# Fitting a helical minibinder to a frog P2X7-domain protein

The surface this binder covers combines a largely nonpolar helical patch with nearby arginines and loops carrying tyrosine, proline and lysine. It belongs to a P2X purinoreceptor 7 intracellular domain-containing protein from Pipidae. The binder has 85 residues in three helices.

Target sequence: MSGYNDFMFYESDYEDGESDYEGTCDWCKCDHCSYIGEYNLCCQDIPKIFRKTQEYGVPCITLHPGFEPVVLNDFVLETAYCGYHPYKNWENYYPQYRYTAYRQLVRWCWGYLGKNNRVQLPSCAISKIRRTFN

Starting binder: QAQREARLSAEWARYYVQLLRAEYELDQLEEEEEENGNGSEARRARIAEVRREIEELEEILGSKDFTPEELLRLFAEVNALLEAQ

Modelled complex:
Amino acid sequence: MSGYNDFMFYESDYEDGESDYEGTCDWCKCDHCSYIGEYNLCCQDIPKIFRKTQEYGVPCITLHPGFEPVVLNDFVLETAYCGYHPYKNWENYYPQYRYTAYRQLVRWCWGYLGKNNRVQLPSCAISKIRRTFN
Amino acid sequence: QAQREARLSAEWARYYVQLLRAEYELDQLEEEEEENGNGSEARRARIAEVRREIEELEEILGSKDFTPEELLRLFAEVNALLEAQ
Repeated sequence: MSGYNDFMFYESDYEDGESDYEGTCDWCKCDHCSYIGEYNLCCQDIPKIFRKTQEYGVPCITLHPGFEPVVLNDFVLETAYCGYHPYKNWENYYPQYRYTAYRQLVRWCWGYLGKNNRVQLPSCAISKIRRTFN
Repeated sequence: QAQREARLSAEWARYYVQLLRAEYELDQLEEEEEENGNGSEARRARIAEVRREIEELEEILGSKDFTPEELLRLFAEVNALLEAQ
């Protein structure tokens, strides 16, 4: 029974829509955006994320040196999942990798938001996560 | 400097584990609050306390820019702490 952790499934919102090819989009400023259904958001248009990319002088959050170890690293994601869910076992399948990655990205950029606060994530990051854990 | 880096890594890992546990507790407390409606004043006081602790821990953890190597080392320490429990 997973009643206590049902609220953690808000990460499934980031699984809506199919990814297109990564490429040029007319609304893209970072050169790494993709069309994902109706979810067309560039990382440079998100203030919390833009601050991080500006700090390091990179055009895209997926090029930030912290992105890969925080969001895409298998060991880091497994460790974070075990911390998030101290009474559940890591099952080593891709939805758990992707959902944990989304949560890691949100925490990295916004901190803890709670179950009633949602943010939109940039298409470049969602696409990268989906391609890494498919 | 090696001494400082080792101390910082262990210190940051303890903060990170504390944050993970606080967030877990808060999620459980808030779910219980929704289920019970009227709530307990003790539970609401605990919720407020844990939210303050999370804010403090996030301020501490957000004060450092970790290089990729430092992040991997941090998570190795975090994993060791979680497995010791």

All structures and outcomes here are computed rather than measured, and they express how a predictive model rates each variant's interface. Each variant is made from and compared with the parent, the best design so far, and its mutations are dropped unless stated otherwise. Residues belong to the binder unless marked as the target's.

## Variant 1

Q: Glu23 pairs with target Arg107 and touches target Tyr112, while Phe75 rests on target Val76 and Thr79. What comes of aspartate in place of Glu23 and tryptophan in place of Phe75?

A: This variant far outperforms the start in silico and becomes the parent. Both positions keep their contacts. Asp23 adds a salt bridge to target Arg103, Trp75 reaches target Ala80 and Gln104, and Asn79 gains a hydrogen bond to target Thr79. Extra charge pairing, the broader ring or both may be responsible.

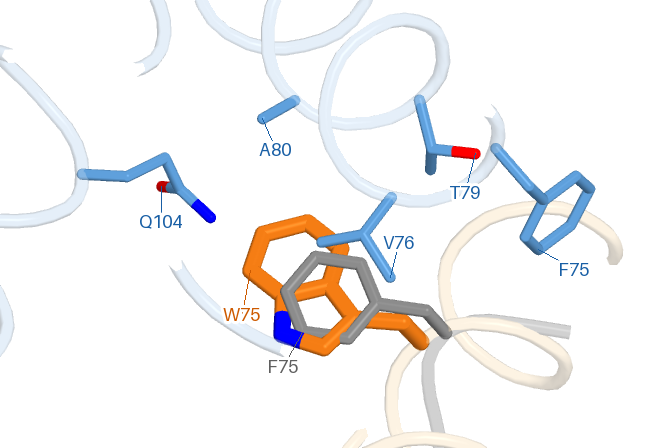
Tryptophan (orange) in place of Phe75 (gray), with target Val76, Thr79, Ala80 and Gln104 in blue. Throughout, dashed lines are the polar contacts of just the one model drawn; the text follows the consensus of the predictions, so the two can differ.

## Variant 2

Q: Loop residue Asp65 lies near the like-charged target Glu55. How does alanine in place of Asp65 fare?

A: It greatly underperforms in silico. The binder sits differently, with Ala65 grazing target Trp110 and Gly111. The old contacts do not explain the loss; perhaps aspartate shapes the loop.

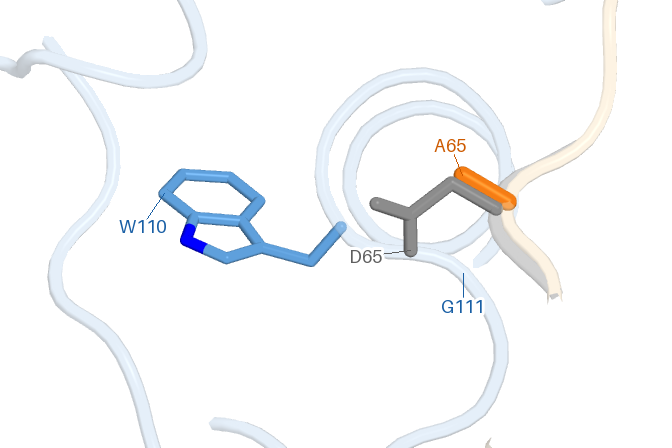
Alanine in place of Asp65, with target Trp110 and Gly111.

## Variant 3

Q: Asp23 pairs with target Arg103 and Arg107, Glu58 hydrogen-bonds to the backbone of target Tyr112, and Asn79 bonds to target Thr79. What about arginine in place of Asp23 and glycine in place of both Glu58 and Asn79?

A: The variant falls far behind in silico. The binder shifts, Arg23 bonds to target Asn89, the glycines touch little, and Asp27 loses its salt bridge. Repulsion between arginines and helices loosened by glycine are both plausible causes.

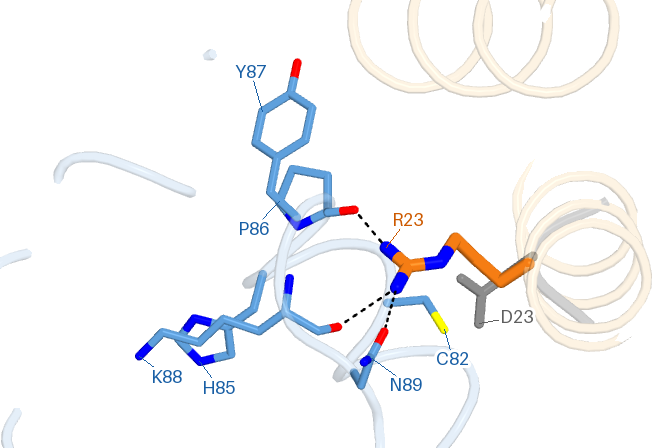
Arginine in place of Asp23, with target Tyr87, Lys88 and Asn89.

## Variant 4

Q: Glu35 grazes target Ser2, and Glu58 on helix 2 meets target Gly111 and Tyr112. What follows from glutamine in place of Glu35 and tryptophan in place of Glu58?

A: The pair underperforms heavily in silico, with no reliable placement. Losing the acid that bonds to the target backbone may contribute.

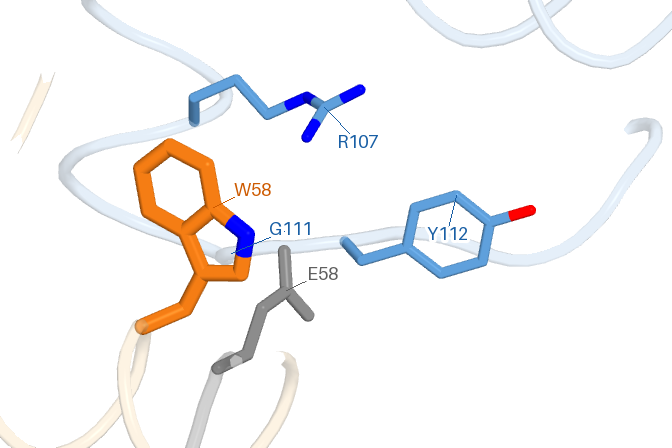
Tryptophan in place of Glu58, with target Arg107, Gly111 and Tyr112.

## Variant 5

Q: Val78 on helix 3 leans against target Thr79. What does alanine in place of Val78 do?

A: In silico, it underperforms by a wide margin, and the binder's position becomes uncertain. Alanine is probably too short to maintain this packing.

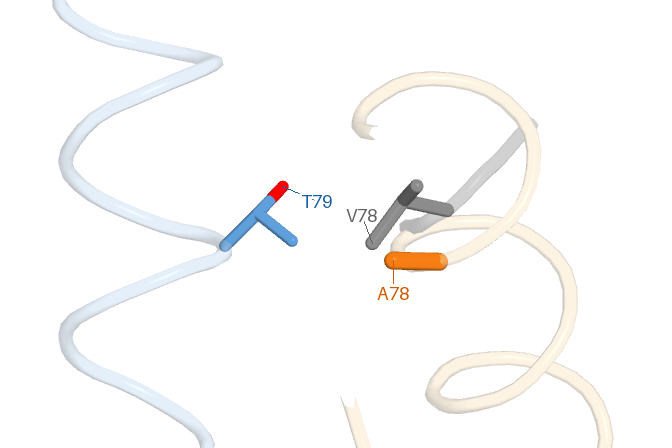
Alanine in place of Val78, with target Thr79.

## Variant 6

Q: Glu58 bonds to target Tyr112, Pro68 touches target Pro65, and Trp75 covers the patch around target Val76. How about tyrosine in place of Glu58, phenylalanine in place of Pro68 and isoleucine in place of Trp75?

A: The parent far outperforms this variant in silico. No dependable complex emerges, and with three contact sites altered, the cause stays open.

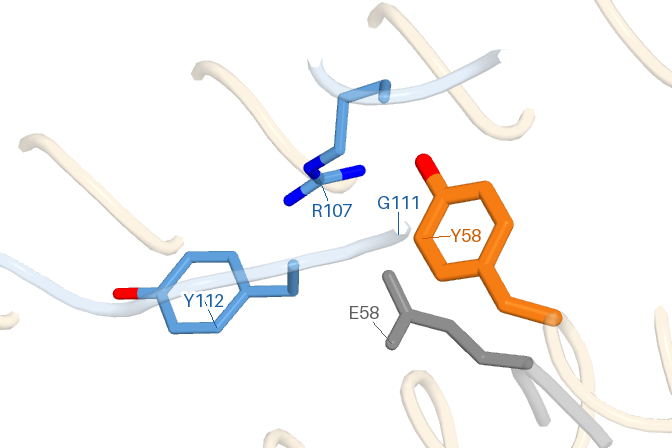
Tyrosine in place of Glu58, with target Arg107, Gly111 and Tyr112.

## Variant 7

Q: Gly62 on helix 2 makes no lasting target contact. What happens with arginine in place of Gly62?

A: It outperforms the parent in silico and is carried forward. Arg62 has no consistent partner either, so contacts do not explain the gain. Replacing flexible glycine may steady the helix.

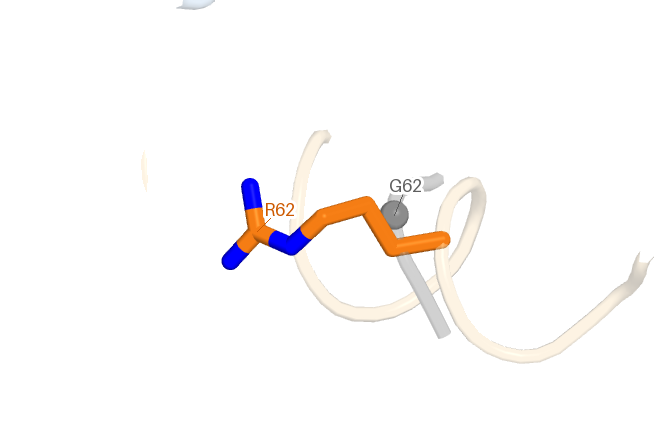
Arginine in place of Gly62, with no target residue near enough to draw.

## Variant 8

Q: Leu19 on helix 1 brushes target Arg107. What is the effect of phenylalanine in place of Leu19?

A: The variant underperforms sharply in silico. Phe19 finds no steady partner, and the binder shifts, separating Glu34 from target Lys115 and Ile54 from target Tyr112. The ring may fit poorly here.

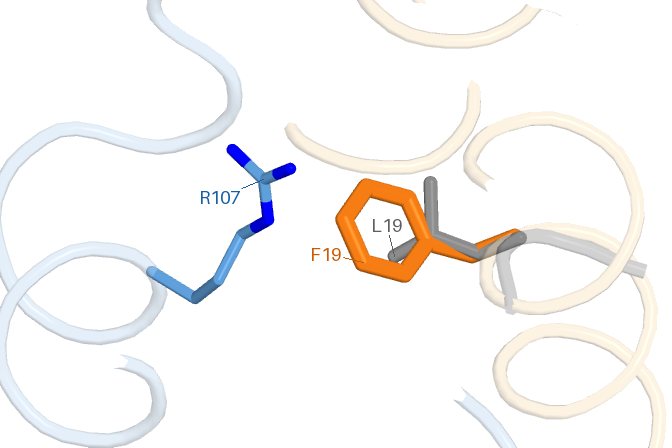
Phenylalanine in place of Leu19, with target Arg107.

## Variant 9

Q: Asp27 on helix 1 pairs with target Arg103 and hydrogen-bonds to target Tyr112. How does tyrosine in place of Asp27 compare?

A: It trails far behind in silico. Tyr27 rests on target Phe7, which apparently cannot compensate for losing both polar links.

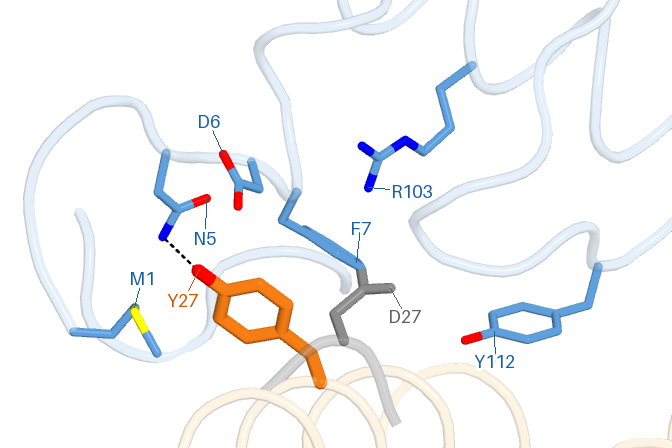
Tyrosine in place of Asp27, with target Phe7, Arg103 and Tyr112.

## Variant 10

Q: Leu20 covers target Gly83 and Tyr84, Tyr24 meets target Pro86 and Tyr87, and Ala76 grazes target Phe75. What about alanine in place of Leu20, glutamine in place of Tyr24 and leucine in place of Ala76?

A: Together they greatly underperform in silico, leaving the docking unresolved. Reduced nonpolar packing along helix 1 is one possible reason.

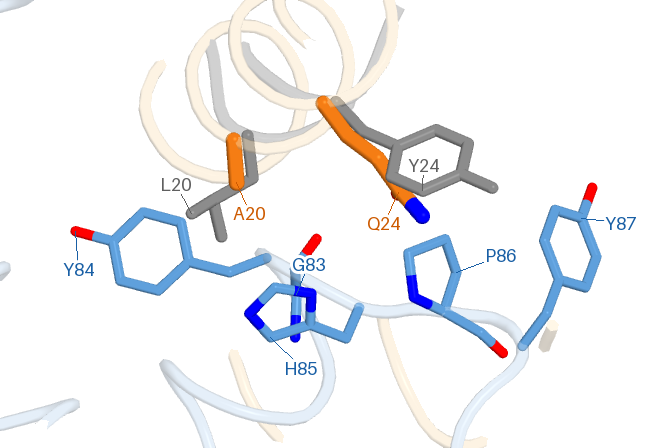
Glutamine in place of Tyr24 and alanine in place of Leu20, with target Gly83 through Tyr87.

## Variant 11

Q: Asp27 and Glu58 pair with target Arg103 and Arg107 respectively, and both bond to target Tyr112. What comes of threonine in place of Asp27 and serine in place of Glu58?

A: A large drop follows in silico. Neither new residue holds a contact, suggesting that small hydroxyl side chains lack the necessary charge or reach.

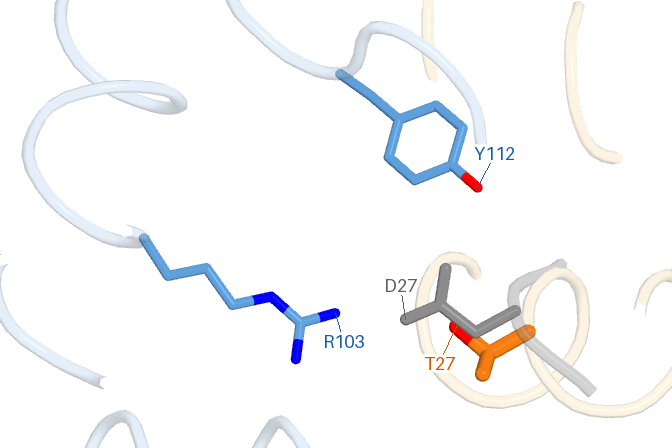
Threonine in place of Asp27, with target Arg103 and Tyr112.

## Variant 12

Q: Glu31 on helix 1 lightly touches target Lys115. What does glycine in place of Glu31 do?

A: It underperforms heavily in silico. Gly31 skims target Tyr4 and Lys115, and Glu34 loses its salt bridge to that lysine. Glycine may loosen the turn that positions Glu34.

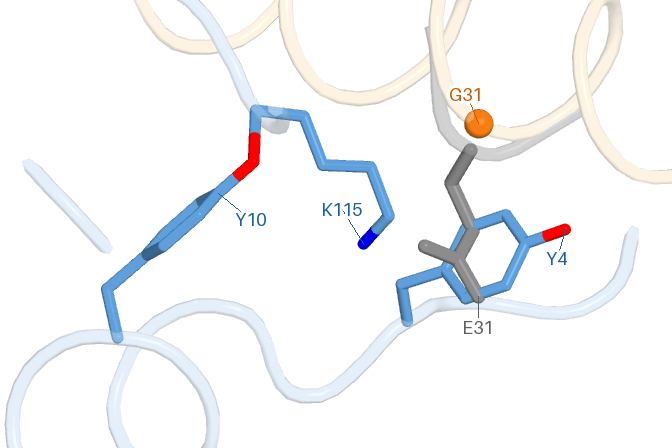
Glycine in place of Glu31, with target Tyr4, Tyr10 and Lys115.

## Variant 13

Q: Leu20 lies over target Gly83 and Tyr84. How does alanine in place of Leu20 fare alone?

A: The parent far outperforms it in silico, and the binder cannot be placed reliably. Leucine probably fills the space above the target's glycine, a loss that could also account for variant 10.

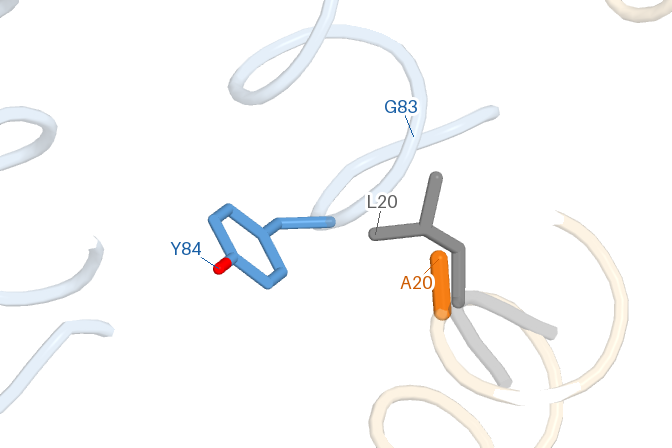
Alanine in place of Leu20, with target Gly83 and Tyr84.

## Variant 14

Q: Asp27 links target Arg103 and Tyr112, while Trp75 spans target Val76, Thr79, Ala80 and Gln104. What follows from methionine in place of Asp27 and leucine in place of Trp75?

A: In silico, the pair underperforms severely and yields no trustworthy arrangement. The missing charge, the smaller packing surface or both could be the cause.

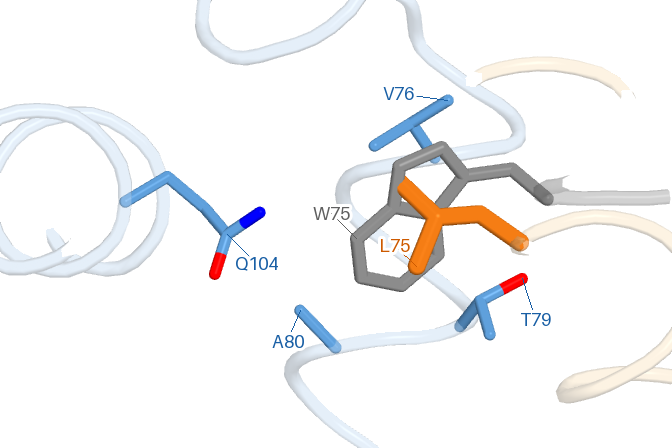
Leucine in place of Trp75, with target Val76, Thr79, Ala80 and Gln104.

## Variant 15

Q: Asp27 and Glu34 form salt bridges with target Arg103 and Lys115 respectively. How about tyrosine in place of Asp27 and tryptophan in place of Glu34?

A: This variant greatly underperforms in silico, with its placement in doubt. Tyr27 is already costly alone, so the effect of Trp34 is unclear.

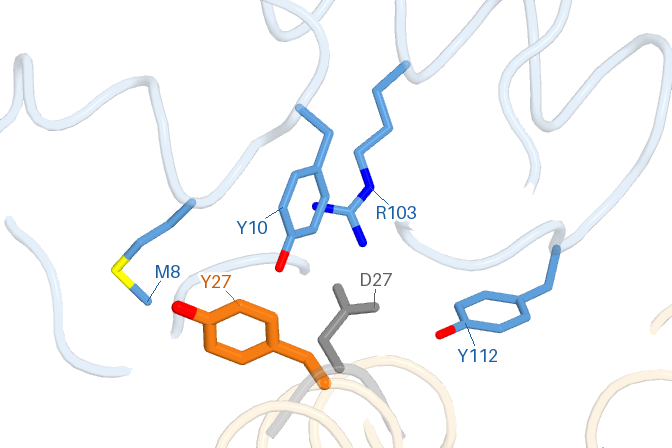
Tyrosine in place of Asp27, with target Met8, Tyr10, Arg103 and Tyr112.

## Variant 16

Q: Leu19 brushes target Arg107, Tyr24 meets target Pro86 and Tyr87, and Pro68 touches target Pro65. What happens with tryptophan in place of Leu19, phenylalanine in place of Tyr24 and tyrosine in place of Pro68?

A: The variant falls far short in silico. The binder docks differently: Trp19 grazes target Tyr112, Phe24 keeps target Tyr87, and Tyr68 nestles among target residues including Tyr56, Pro65 and Trp108. Added bulk may gain local packing at the expense of overall fit.

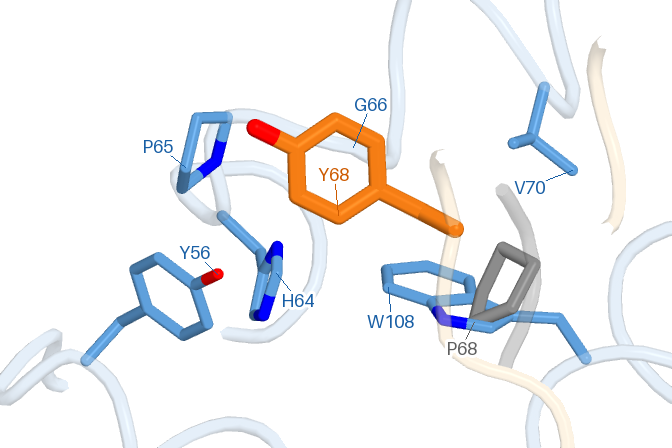
Tyrosine in place of Pro68, with target Tyr56, His64, Pro65 and Trp108.

## Variant 17

Q: Gln28 has no steady partner, Glu30 hydrogen-bonds to target Tyr112, and Asp65 skims target Tyr56. What about phenylalanine in place of Gln28, tyrosine in place of Glu30 and glutamate in place of Asp65?

A: They underperform by a wide margin in silico, giving no clear binding mode. Disturbing Glu30's bond or the loop at position 65 might explain it.

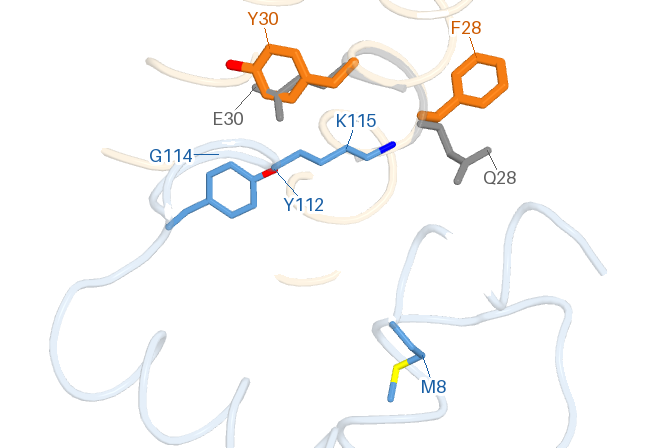
Tyrosine in place of Glu30 and phenylalanine in place of Gln28, with target Met8, Tyr112 and Lys115.

## Variant 18

Q: Glu58 pairs with target Arg107, touches target Gly111 and bonds to the backbone of target Tyr112. What does tyrosine in place of Glu58 do alone?

A: It underperforms sharply in silico. Tyr58 lies against target Gly111 and Tyr112 without either polar link, and Asp27 and Glu30 lose their hydrogen bonds to target Tyr112. The acid seems to support a wider network.

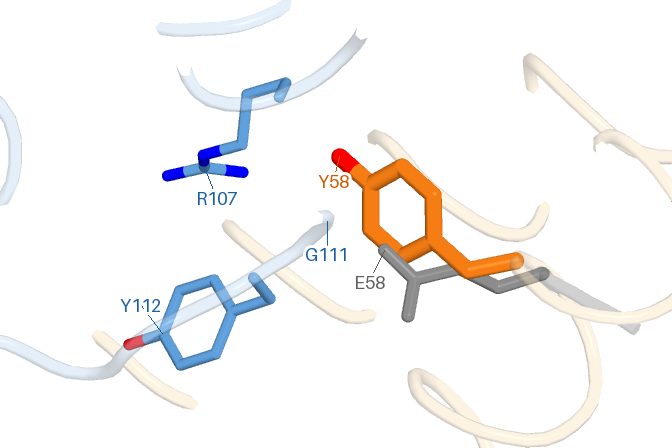
Tyrosine in place of Glu58, with target Arg107, Gly111 and Tyr112.

## Variant 19

Q: Tyr16 grazes target Gln104, Glu69 has no lasting contact, and Leu71 sits on target Pro69 and Val70. What comes of glutamine in place of Tyr16, lysine in place of Glu69 and isoleucine in place of Leu71?

A: The combination outperforms the parent in silico and is kept. Gln16 and Lys69 hold no steady contacts, and Ile71 retains leucine's partners. Leu72 now meets target Asn73, while Asn79 loses its hydrogen bond. Helix 3 may settle better, but no single mutation can be credited.

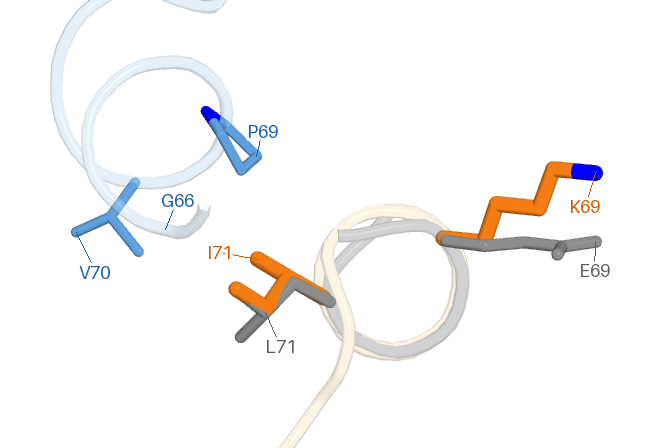
Isoleucine in place of Leu71 and lysine in place of Glu69, with target Gly66, Pro69 and Val70.

## What the target wants from a binder

Variant 19 is the best design and far outperforms the start in silico. It carries Gln16, Asp23, Arg62, Lys69, Ile71 and Trp75.

Final binder: QAQREARLSAEWARYQVQLLRADYELDQLEEEEEENGNGSEARRARIAEVRREIEELEEILRSKDFTPKEILRLWAEVNALLEAQ

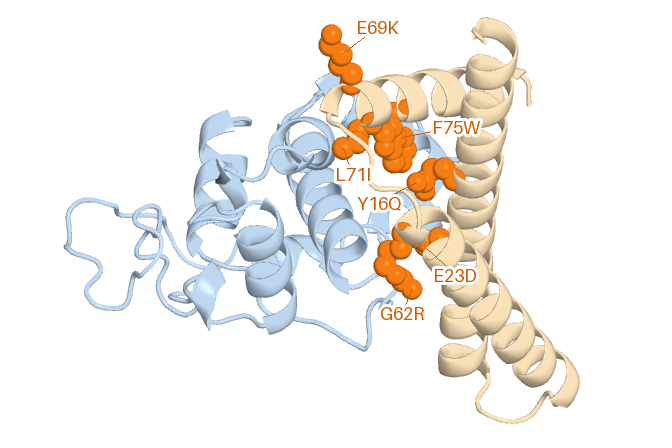
The final complex, with the target pale blue, the binder pale orange and side chains that differ from the start as orange spheres.

The predictions favor acids facing target Arg103, Arg107, Tyr112 and Lys115: aspartate at 23 and 27, and glutamate at 31, 34 and 58. Single mutations support positions 27, 31 and 58 most directly. In the final model, Asp27 and Glu58 keep their hydrogen bonds to target Tyr112, though not their salt bridges.

They also favor substantial nonpolar side chains on the helical patch, with Leu20 over target Gly83 and Val78 against target Thr79. Tyr24, Ile71 and Trp75 extend the packing, though these positions are only changed in combination. Arginine is preferred to glycine at 62, and aspartate to alanine at 65.

The predictions discourage trading interface acids for neutral residues, trimming packing side chains to alanine, putting glycine in helices and adding an aromatic ring at position 19.